Q: The target is a hemerythrin HHE cation binding domain-containing protein from Hyphomicrobiales, possibly just one domain of it. Its sequence is: MSTSARQGAGSGGDGSGPACENPAACPIETGCIGGRYLPCIDVVRAHEHKLKVCDALEAIADDLPSRVDRLQCLVVASYLVPLLRECHRFEEETVFPAYARSRGTGAVLDRLKGEHLIDEGAADDLTDLLLQTGRGRPIENPEAFGYMLRAFFESARRHVAFERDHVLPAIIACRGGAEAG

The starting binder is a nanobody: QVQLQESGGGLVQPGSSLRLSCAASGFTFSDYNMHWVRQAPGKGPEWVSIILNVDDTTNYATSVKGRFSISRDNPSKTLYLQMNSLRPEDSAVYYCARARYAFFSGGVIYAEYDYRGQGTQVTVSS

Co-folded model of the target and the binder:
């Protein structure tokens, strides 16, 4: 976790993302600002979906063992890992390179990528348990299942908060050519 | 490539039934959960129903539960919505949709649809 704050040399942000296909649409929903696609808007949307699945997982954990919603378990199981992998791929392919142009590569990005791998592994384990629960199999150890759920969504929430507090501002600064709408 | 094409809408009287169909192509239909969404004039989109690719498990919006039935036929790559006891409030354009993500929280669906068809109009008029 070492970030060198360096002043002086301006790093011109590359604000020249691809032209927006639907510039009249809502910028928050499309990532279109001033006719340009900005990946920071897609990060915010991806974060919102990740936080919603965390809310769904928390509700499952709160309802263990006897009130668990089996349909919800099946739905979350079917989308959890694909959601994470798509969000993480987008971040690693688009967001983190933009951050690196502003702040360099190093420990911050290595940590965030490591957290992605850990969260995906935990999500695979949770998916198996959610499928078993949704299919009506007895929950062998509800306390362990609850702990796994809570460890996952608390970790995911902290990860999102860190990206919003520290990664997004660096990307916005790097893209200083984007026009306010 | 991915195409979804709805059909089966029409103008009917209250209490009538309709069966909507959605022909899918350009993807492995059996690998995806499928949704019906509707949009009435002057309103935002309203989720109607989901069918999972696992066990064909289904769920419905409260406003249609008990009256509508979603089903799928994977060999023909077709999604269906059987709508019984239709009400004027059911009047809308109905879309079949494929979601990248969908989750339920507090009775509300949070979904991002990556494809939908052009829709089929259902009008229930006294």
């Amino acid at each position: 976790m070492s970030t060198s704050a360096r002043q002086g040399a301006g790093s011109g942000g590359d604000g020249s993302g691809p032209a927006c296909e639907n510039p009249a649409a809502c910028p928050i929903e499309t990532g279109c600002i001033g006719g340009r696609y900005l990946p920071c808007i897609d990060v915010v949307r991806a974060h919102e979906h990740k936080l919603k699945v965390c809310d769904a997982l928390e509700a499952i954990a709160d309802d263990l063992p006897s009130r668990v919603d089996r349909l919800q378990c099946l739905v979350v199981a079917s989308y959890l890992v694909p959601l994470l992998r798509e969000c993480h791929r987008f971040e690693e392919e688009t967001v983190f390179p933009a951050y690196a142009r502003s702040r360099g590569t190093g420990a911050v990005l290595d940590r965030l990528k490591g957290e992605h791998l850990i969260d995906e592994g935990a999500a695979d384990d949770l998916t198996d348990l959610l499928l078993q629960t949704g299919r009506g199999r007895p929950i062998e150890n509800p306390e362990a299942f609850g702990y796994m759920l809570r460890a996952f969504f608390e970790s995911a929430r902290r990860h999102v908060a860190f990206e919003r507090d520290h990664v997004l501002p660096a990307i916005i600064a790097c893209r200083g050519g984007a026009e306010a709408g | 490539q991915v195409q979804l094409q709805e059909s089966g809408g029409g103008l009917v009287q209250p209490g009538s039934s309709l069966r909507l169909s959605c022909a899918a192509s350009g993807f492995t239909f059996s690998d995806y959960n499928m949704h019906w969404v509707r949009q009435a004039p002057g309103k935002g989109p309203e989720w109607v129903s989901i069918i999972l690719n696992v066990d064909d498990t289904t769920n419905y919006a409260t406003s249609v539960k008990g009256r509508f039935s979603i089903s799928r036929d994977n060999p023909s790559k077709t999604l269906y919505l059987q709508m019984n006891s239709l009400r004027p409030e059911d009047s809308a354009v109905y879309y079949c949709a494929r979601a990248r993500y969908a989750f339920f929280s507090g009775g509300v669906i949070y979904a991002e649809y990556d494809y939908r068809g052009q829709g089929t109009q259902v009008t229930v008029s006294s």

Where does it sit?

A: On a largely helical surface, which it meets with all three CDR loops. Numbering runs sequentially along each chain, without an antibody scheme. The structures here are computed rather than measured, so every effect on binding is a prediction too.

Q: A102H: keep or toss, binding-wise?

A: Toss; predicted binding worsens. Ala102, in CDR3, rests against the target's Tyr79. With histidine there, the binder has no reliable placement, so its new contacts are unknown. The space may suit only a small side chain.

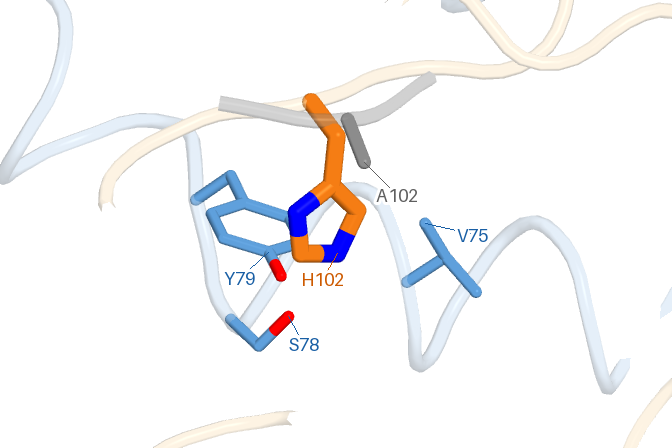
A102H laid onto the earlier pose, with the old side chain gray, the new one orange, and target Val75, Ser78 and Tyr79 blue. Only one of the repeated predictions is pictured each time, with dashes for its possible hydrogen bonds; the text goes by what most predictions agree on, which may be fewer bonds.

Q: What is your verdict on E112W: a help, a hindrance, or neither?

A: Neither, as modelled. Glu112 in CDR3 hydrogen-bonds to target His49, whereas tryptophan lies against His49 and Thr30. The pose shifts, bringing binder Phe103 to target Lys52 and binder Tyr113 to target Ile28. The added packing may merely offset the lost bond, and Glu112 stays.

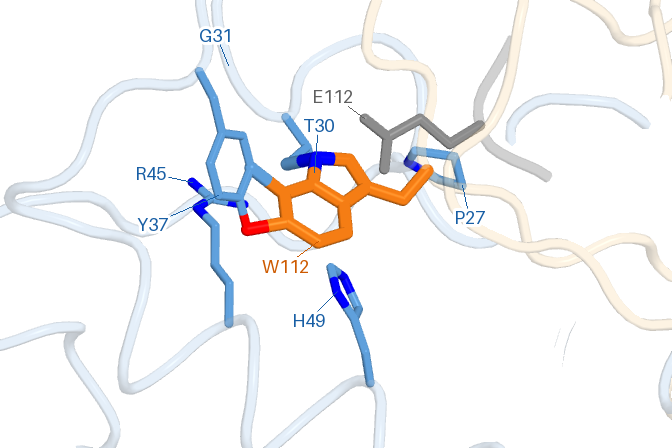
E112W, with target residues including Thr30, Arg45 and His49.

Q: Does V54Y push affinity up or down?

A: Neither direction, the prediction suggests. Val54 in CDR2 only grazes target Arg135. Tyrosine reaches target Ser78 and Leu131 in a shifted pose, but covering that surface brings no evident benefit, so valine stays.

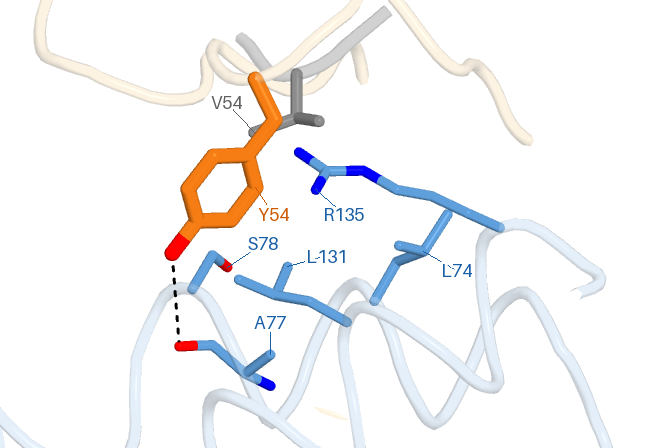
V54Y, with target residues including Ser78, Leu131 and Arg135.

Q: Keep or toss N33S?

A: Either; predicted binding is about the same. Asn33 in CDR1 hydrogen-bonds to target Ser78 and Tyr79 and leans on the tyrosine. Serine keeps only the packing as the pose adjusts, which suggests those bonds add little net strength. The starting design remains the baseline.

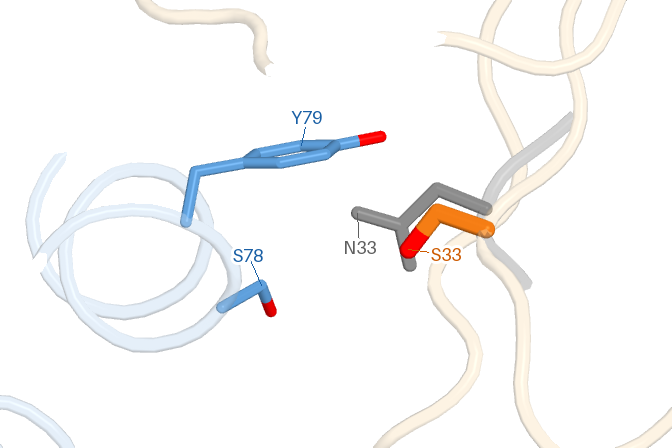
N33S, with target Ser78 and Tyr79.

Q: Is Y101F a help, a hindrance, or neither?

A: A help to predicted binding, and it becomes the baseline. Tyr101 in CDR3 sits against target His49 and Leu83. Phenylalanine keeps both and adds Tyr79 as the binder resettles. Shedding the hydroxyl probably lets the ring fit this partly hydrophobic patch without burying a polar group.

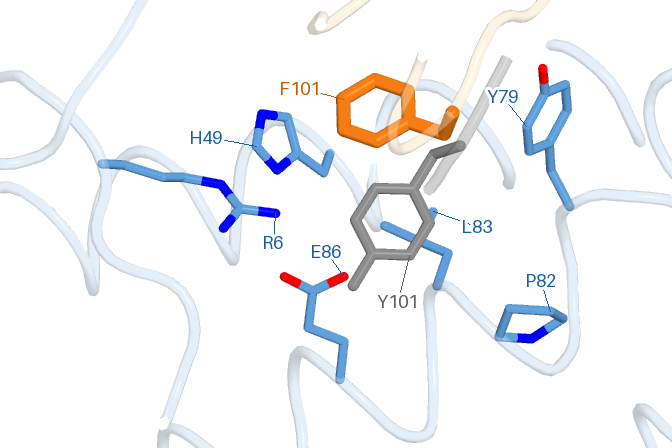
Y101F, with target residues including His49, Tyr79 and Leu83.

Q: Which way does D114Y move affinity?

A: Neither way, as computed. The pose moves, but neither aspartate nor tyrosine at this CDR3 position holds a lasting contact with the target. Asp114 stays.

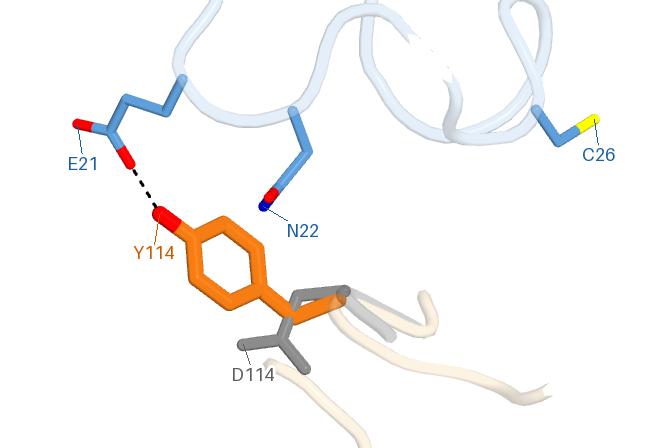
D114Y, with target Glu21, Asn22 and Cys26.

Q: Y110F: keep or toss?

A: Either; modelled binding is essentially unchanged, so the baseline retains Tyr110. Both rings lie against target Lys52 despite a change of pose, suggesting that this CDR3 hydroxyl contributes little here.

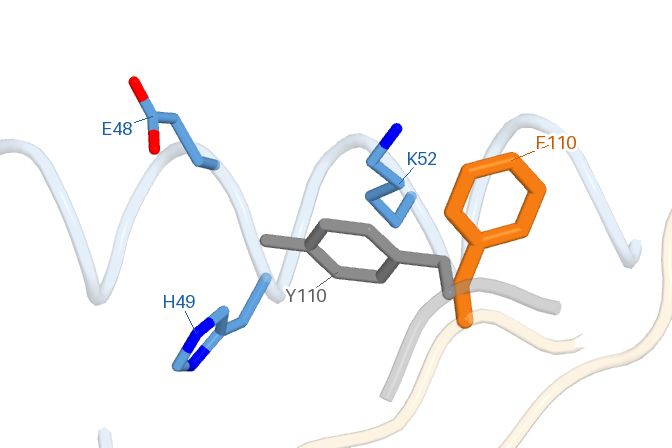
Y110F, with target Glu48, His49 and Lys52.

Q: Does N33W help or hinder?

A: It is a large hindrance in the prediction, and is dropped. Asn33 bonds to target Ser78 and Tyr79, while the tryptophan variant finds no dependable pose. Since serine is tolerated at this position, excess bulk is a likelier cause than missing hydrogen bonds.

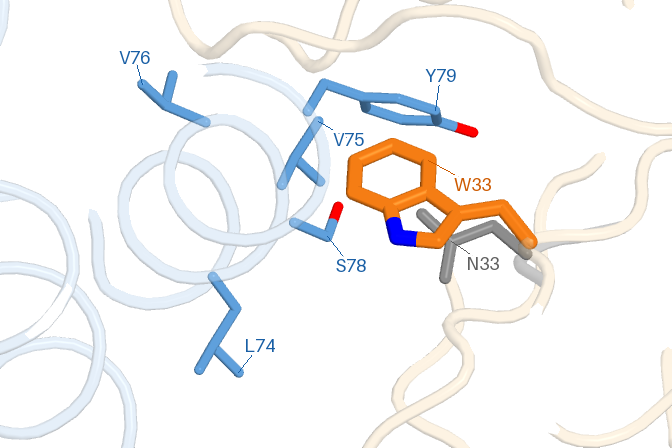
N33W laid onto the earlier pose, with target residues including Val75, Ser78 and Tyr79.

Q: Does affinity go up or down with F103E?

A: Up, as predicted, making this the new baseline. Phe103 in CDR3 nestles among target Val53, Val76, Tyr79 and Leu83, whereas glutamate just brushes Ala56, Gln72 and Val75. The interface rearranges: binder Phe101 trades target His49 for Lys52 and Val53, and binder Arg100 settles against His49. Binder Asn33 loses its bond to target Tyr79, and binder Phe104 leaves target Val75.

The glutamate's own contacts do not explain the gain. Removing one large ring may let Phe101 sit better in the same area.

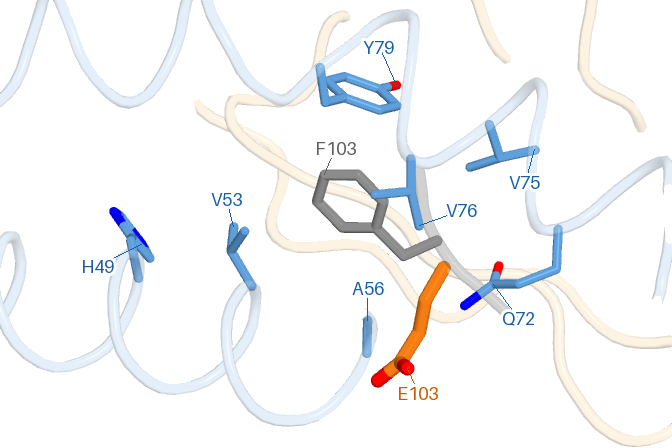
F103E, with target residues including Val53, Ala56, Gln72 and Tyr79.

Q: Would you keep or toss D114S?

A: Toss; predicted binding worsens sharply. Neither side chain touches the target steadily, but the pose shifts and binder Phe101 loses target Tyr79. The effect may be indirect, through the shape of CDR3. Charge alone is a doubtful explanation, since tyrosine is tolerated on the earlier baseline.

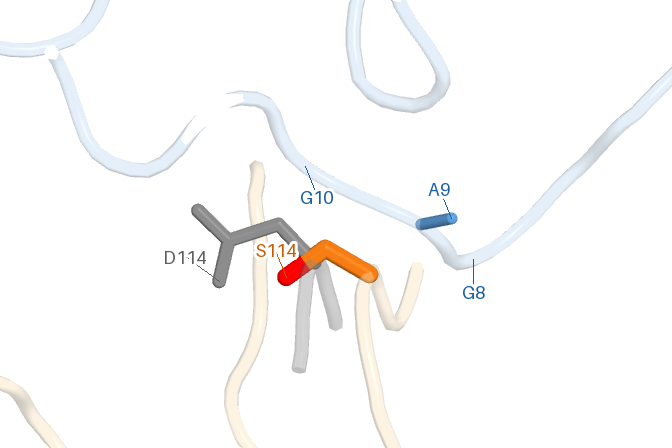
D114S, with target Gly8, Ala9 and Gly10.

Q: And V108I+Y110F: help, hindrance, or neither?

A: A major hindrance, as modelled, so both are left out. On this baseline, neither CDR3 position has a stable target contact before or after the swaps. The pose changes, but the contacts offer no explanation. Y110F alone is neutral on a different baseline, which is not enough to blame V108I.

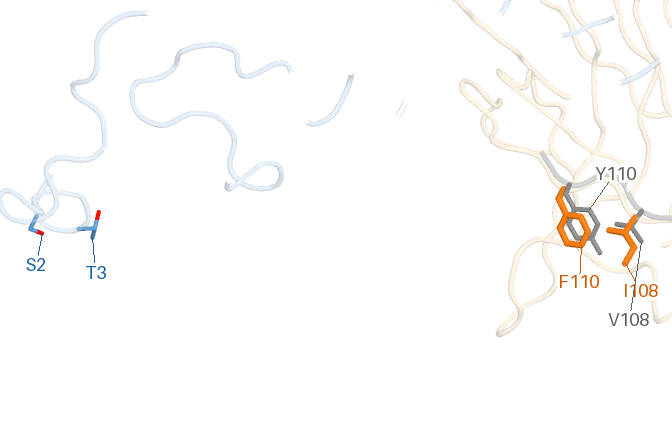
V108I+Y110F, with target Ser2 and Thr3.

Q: Does Y113F raise or lower affinity?

A: It lowers predicted affinity greatly, so Tyr113 stays. Neither ring engages the target consistently, yet in the altered pose binder Phe101 leaves target Leu83, and binder Glu112 loses a salt bridge to target Lys52. The hydroxyl may help hold CDR3 in shape.

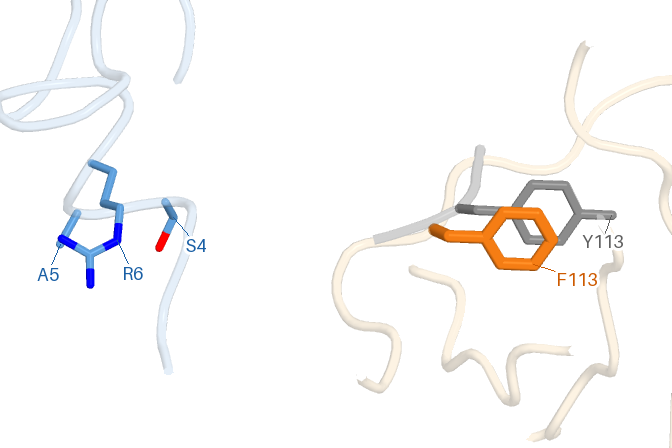
Y113F, with target Ser4, Ala5 and Arg6.

Q: R100F: keep or toss?

A: Either; computed binding barely moves, and Arg100 stays. This CDR3 arginine lies against target His49 and forms a salt bridge with Glu86. Phenylalanine keeps only the His49 contact. As the binder shifts, its Phe101 gains target Ala56 and its Ala99 loses target Tyr79. The repacking may make up for the missing charge pair.

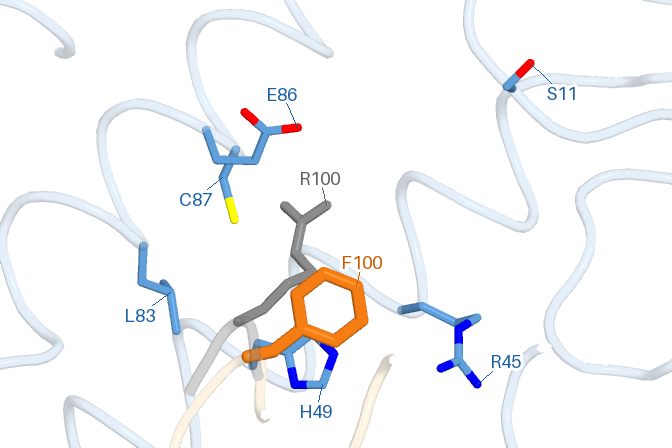
R100F, with target residues including His49, Leu83 and Glu86.

Q: What is the verdict on T57V+D114Q?

A: A help to predicted binding, and both join the baseline. In CDR2, Val57 rests on target Leu74 as threonine does, with a methyl replacing the hydroxyl, a plausible match for leucine. In CDR3, Gln114 hydrogen-bonds to target Glu86, where Asp114 has no steady partner. A longer, neutral amide can donate a bond to a carboxylate that aspartate would repel. Neither swap appears alone, so the credit cannot be divided.

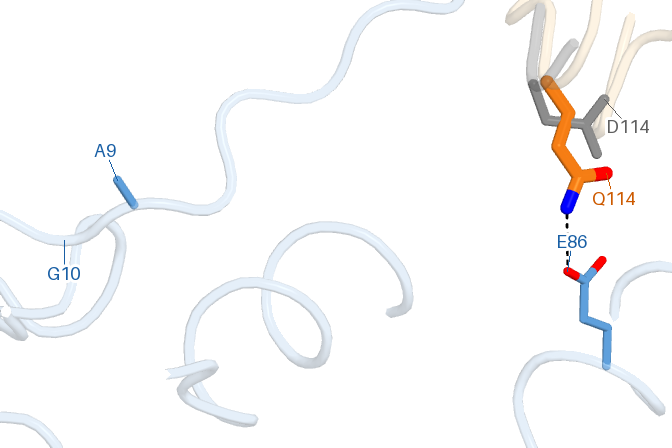
D114Q, with target Ala9, Gly10 and Glu86.

Q: On this baseline, does Y113F send affinity up or down?

A: Far down, by the prediction, and tyrosine stays. Tyr113 now touches target Ser2, while phenylalanine holds no lasting contact. The pose moves: binder Arg100 loses its hydrogen bond to target His49, binder Ile109 leaves target Val75, and binder Phe104 exchanges target Asp69 for Val75. A large loss on both baselines supports a role for the hydroxyl in organizing the loop.

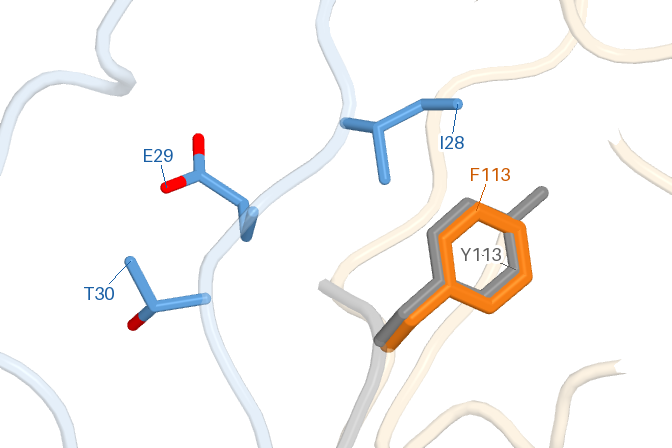
Y113F, with the old binder laid onto the new pose, and target Ile28, Glu29 and Thr30.

Q: Which design comes out best overall?

A: The one carrying T57V+Y101F+F103E+D114Q, which is predicted to bind far better than the start and has a confidently modelled interface. Its sequence is: QVQLQESGGGLVQPGSSLRLSCAASGFTFSDYNMHWVRQAPGKGPEWVSIILNVDDVTNYATSVKGRFSISRDNPSKTLYLQMNSLRPEDSAVYYCARARFAEFSGGVIYAEYQYRGQGTQVTVSS

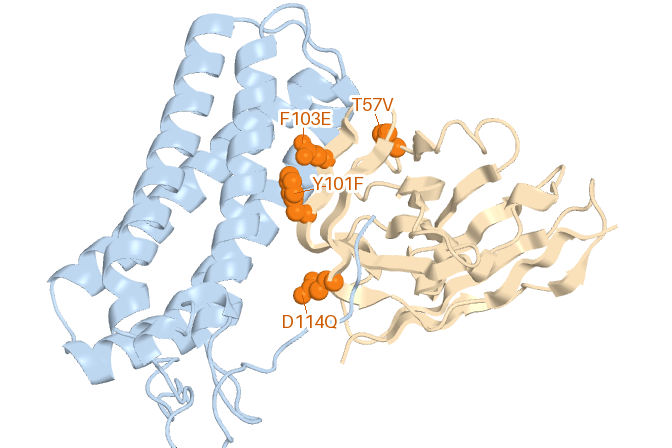
The final complex, with the target pale blue, the binder pale orange, and side chains that differ from the start as orange spheres.

Q: What does this target want from a binder?

A: The predictions favor a hydrophobic center built on CDR3. Binder Phe101 supplies a plain aromatic ring against target Lys52, Val53, Tyr79 and Leu83, while compact side chains at binder positions 33 and 102 adjoin Tyr79. At binder position 103, glutamate is preferred to phenylalanine, and it hydrogen-bonds to target Gln72 in the final design. CDR2 adds nonpolar packing, with Leu52 and Val57 on target Leu74.

Polar partners surround this center. Binder Asp55 pairs with target Arg135, though no swap tests it. Binder Arg100 and Gln114 both engage target Glu86; the arginine appears replaceable, and the glutamine's benefit is seen only together with Val57.

The predictions argue against bulk at binder positions 33 and 102, serine at 114, the V108I+Y110F pair, and removing the Tyr113 hydroxyl. Larger aromatics at 54 and 112 add contacts without improving expected binding, while CDR3 residues with little target contact can still matter greatly.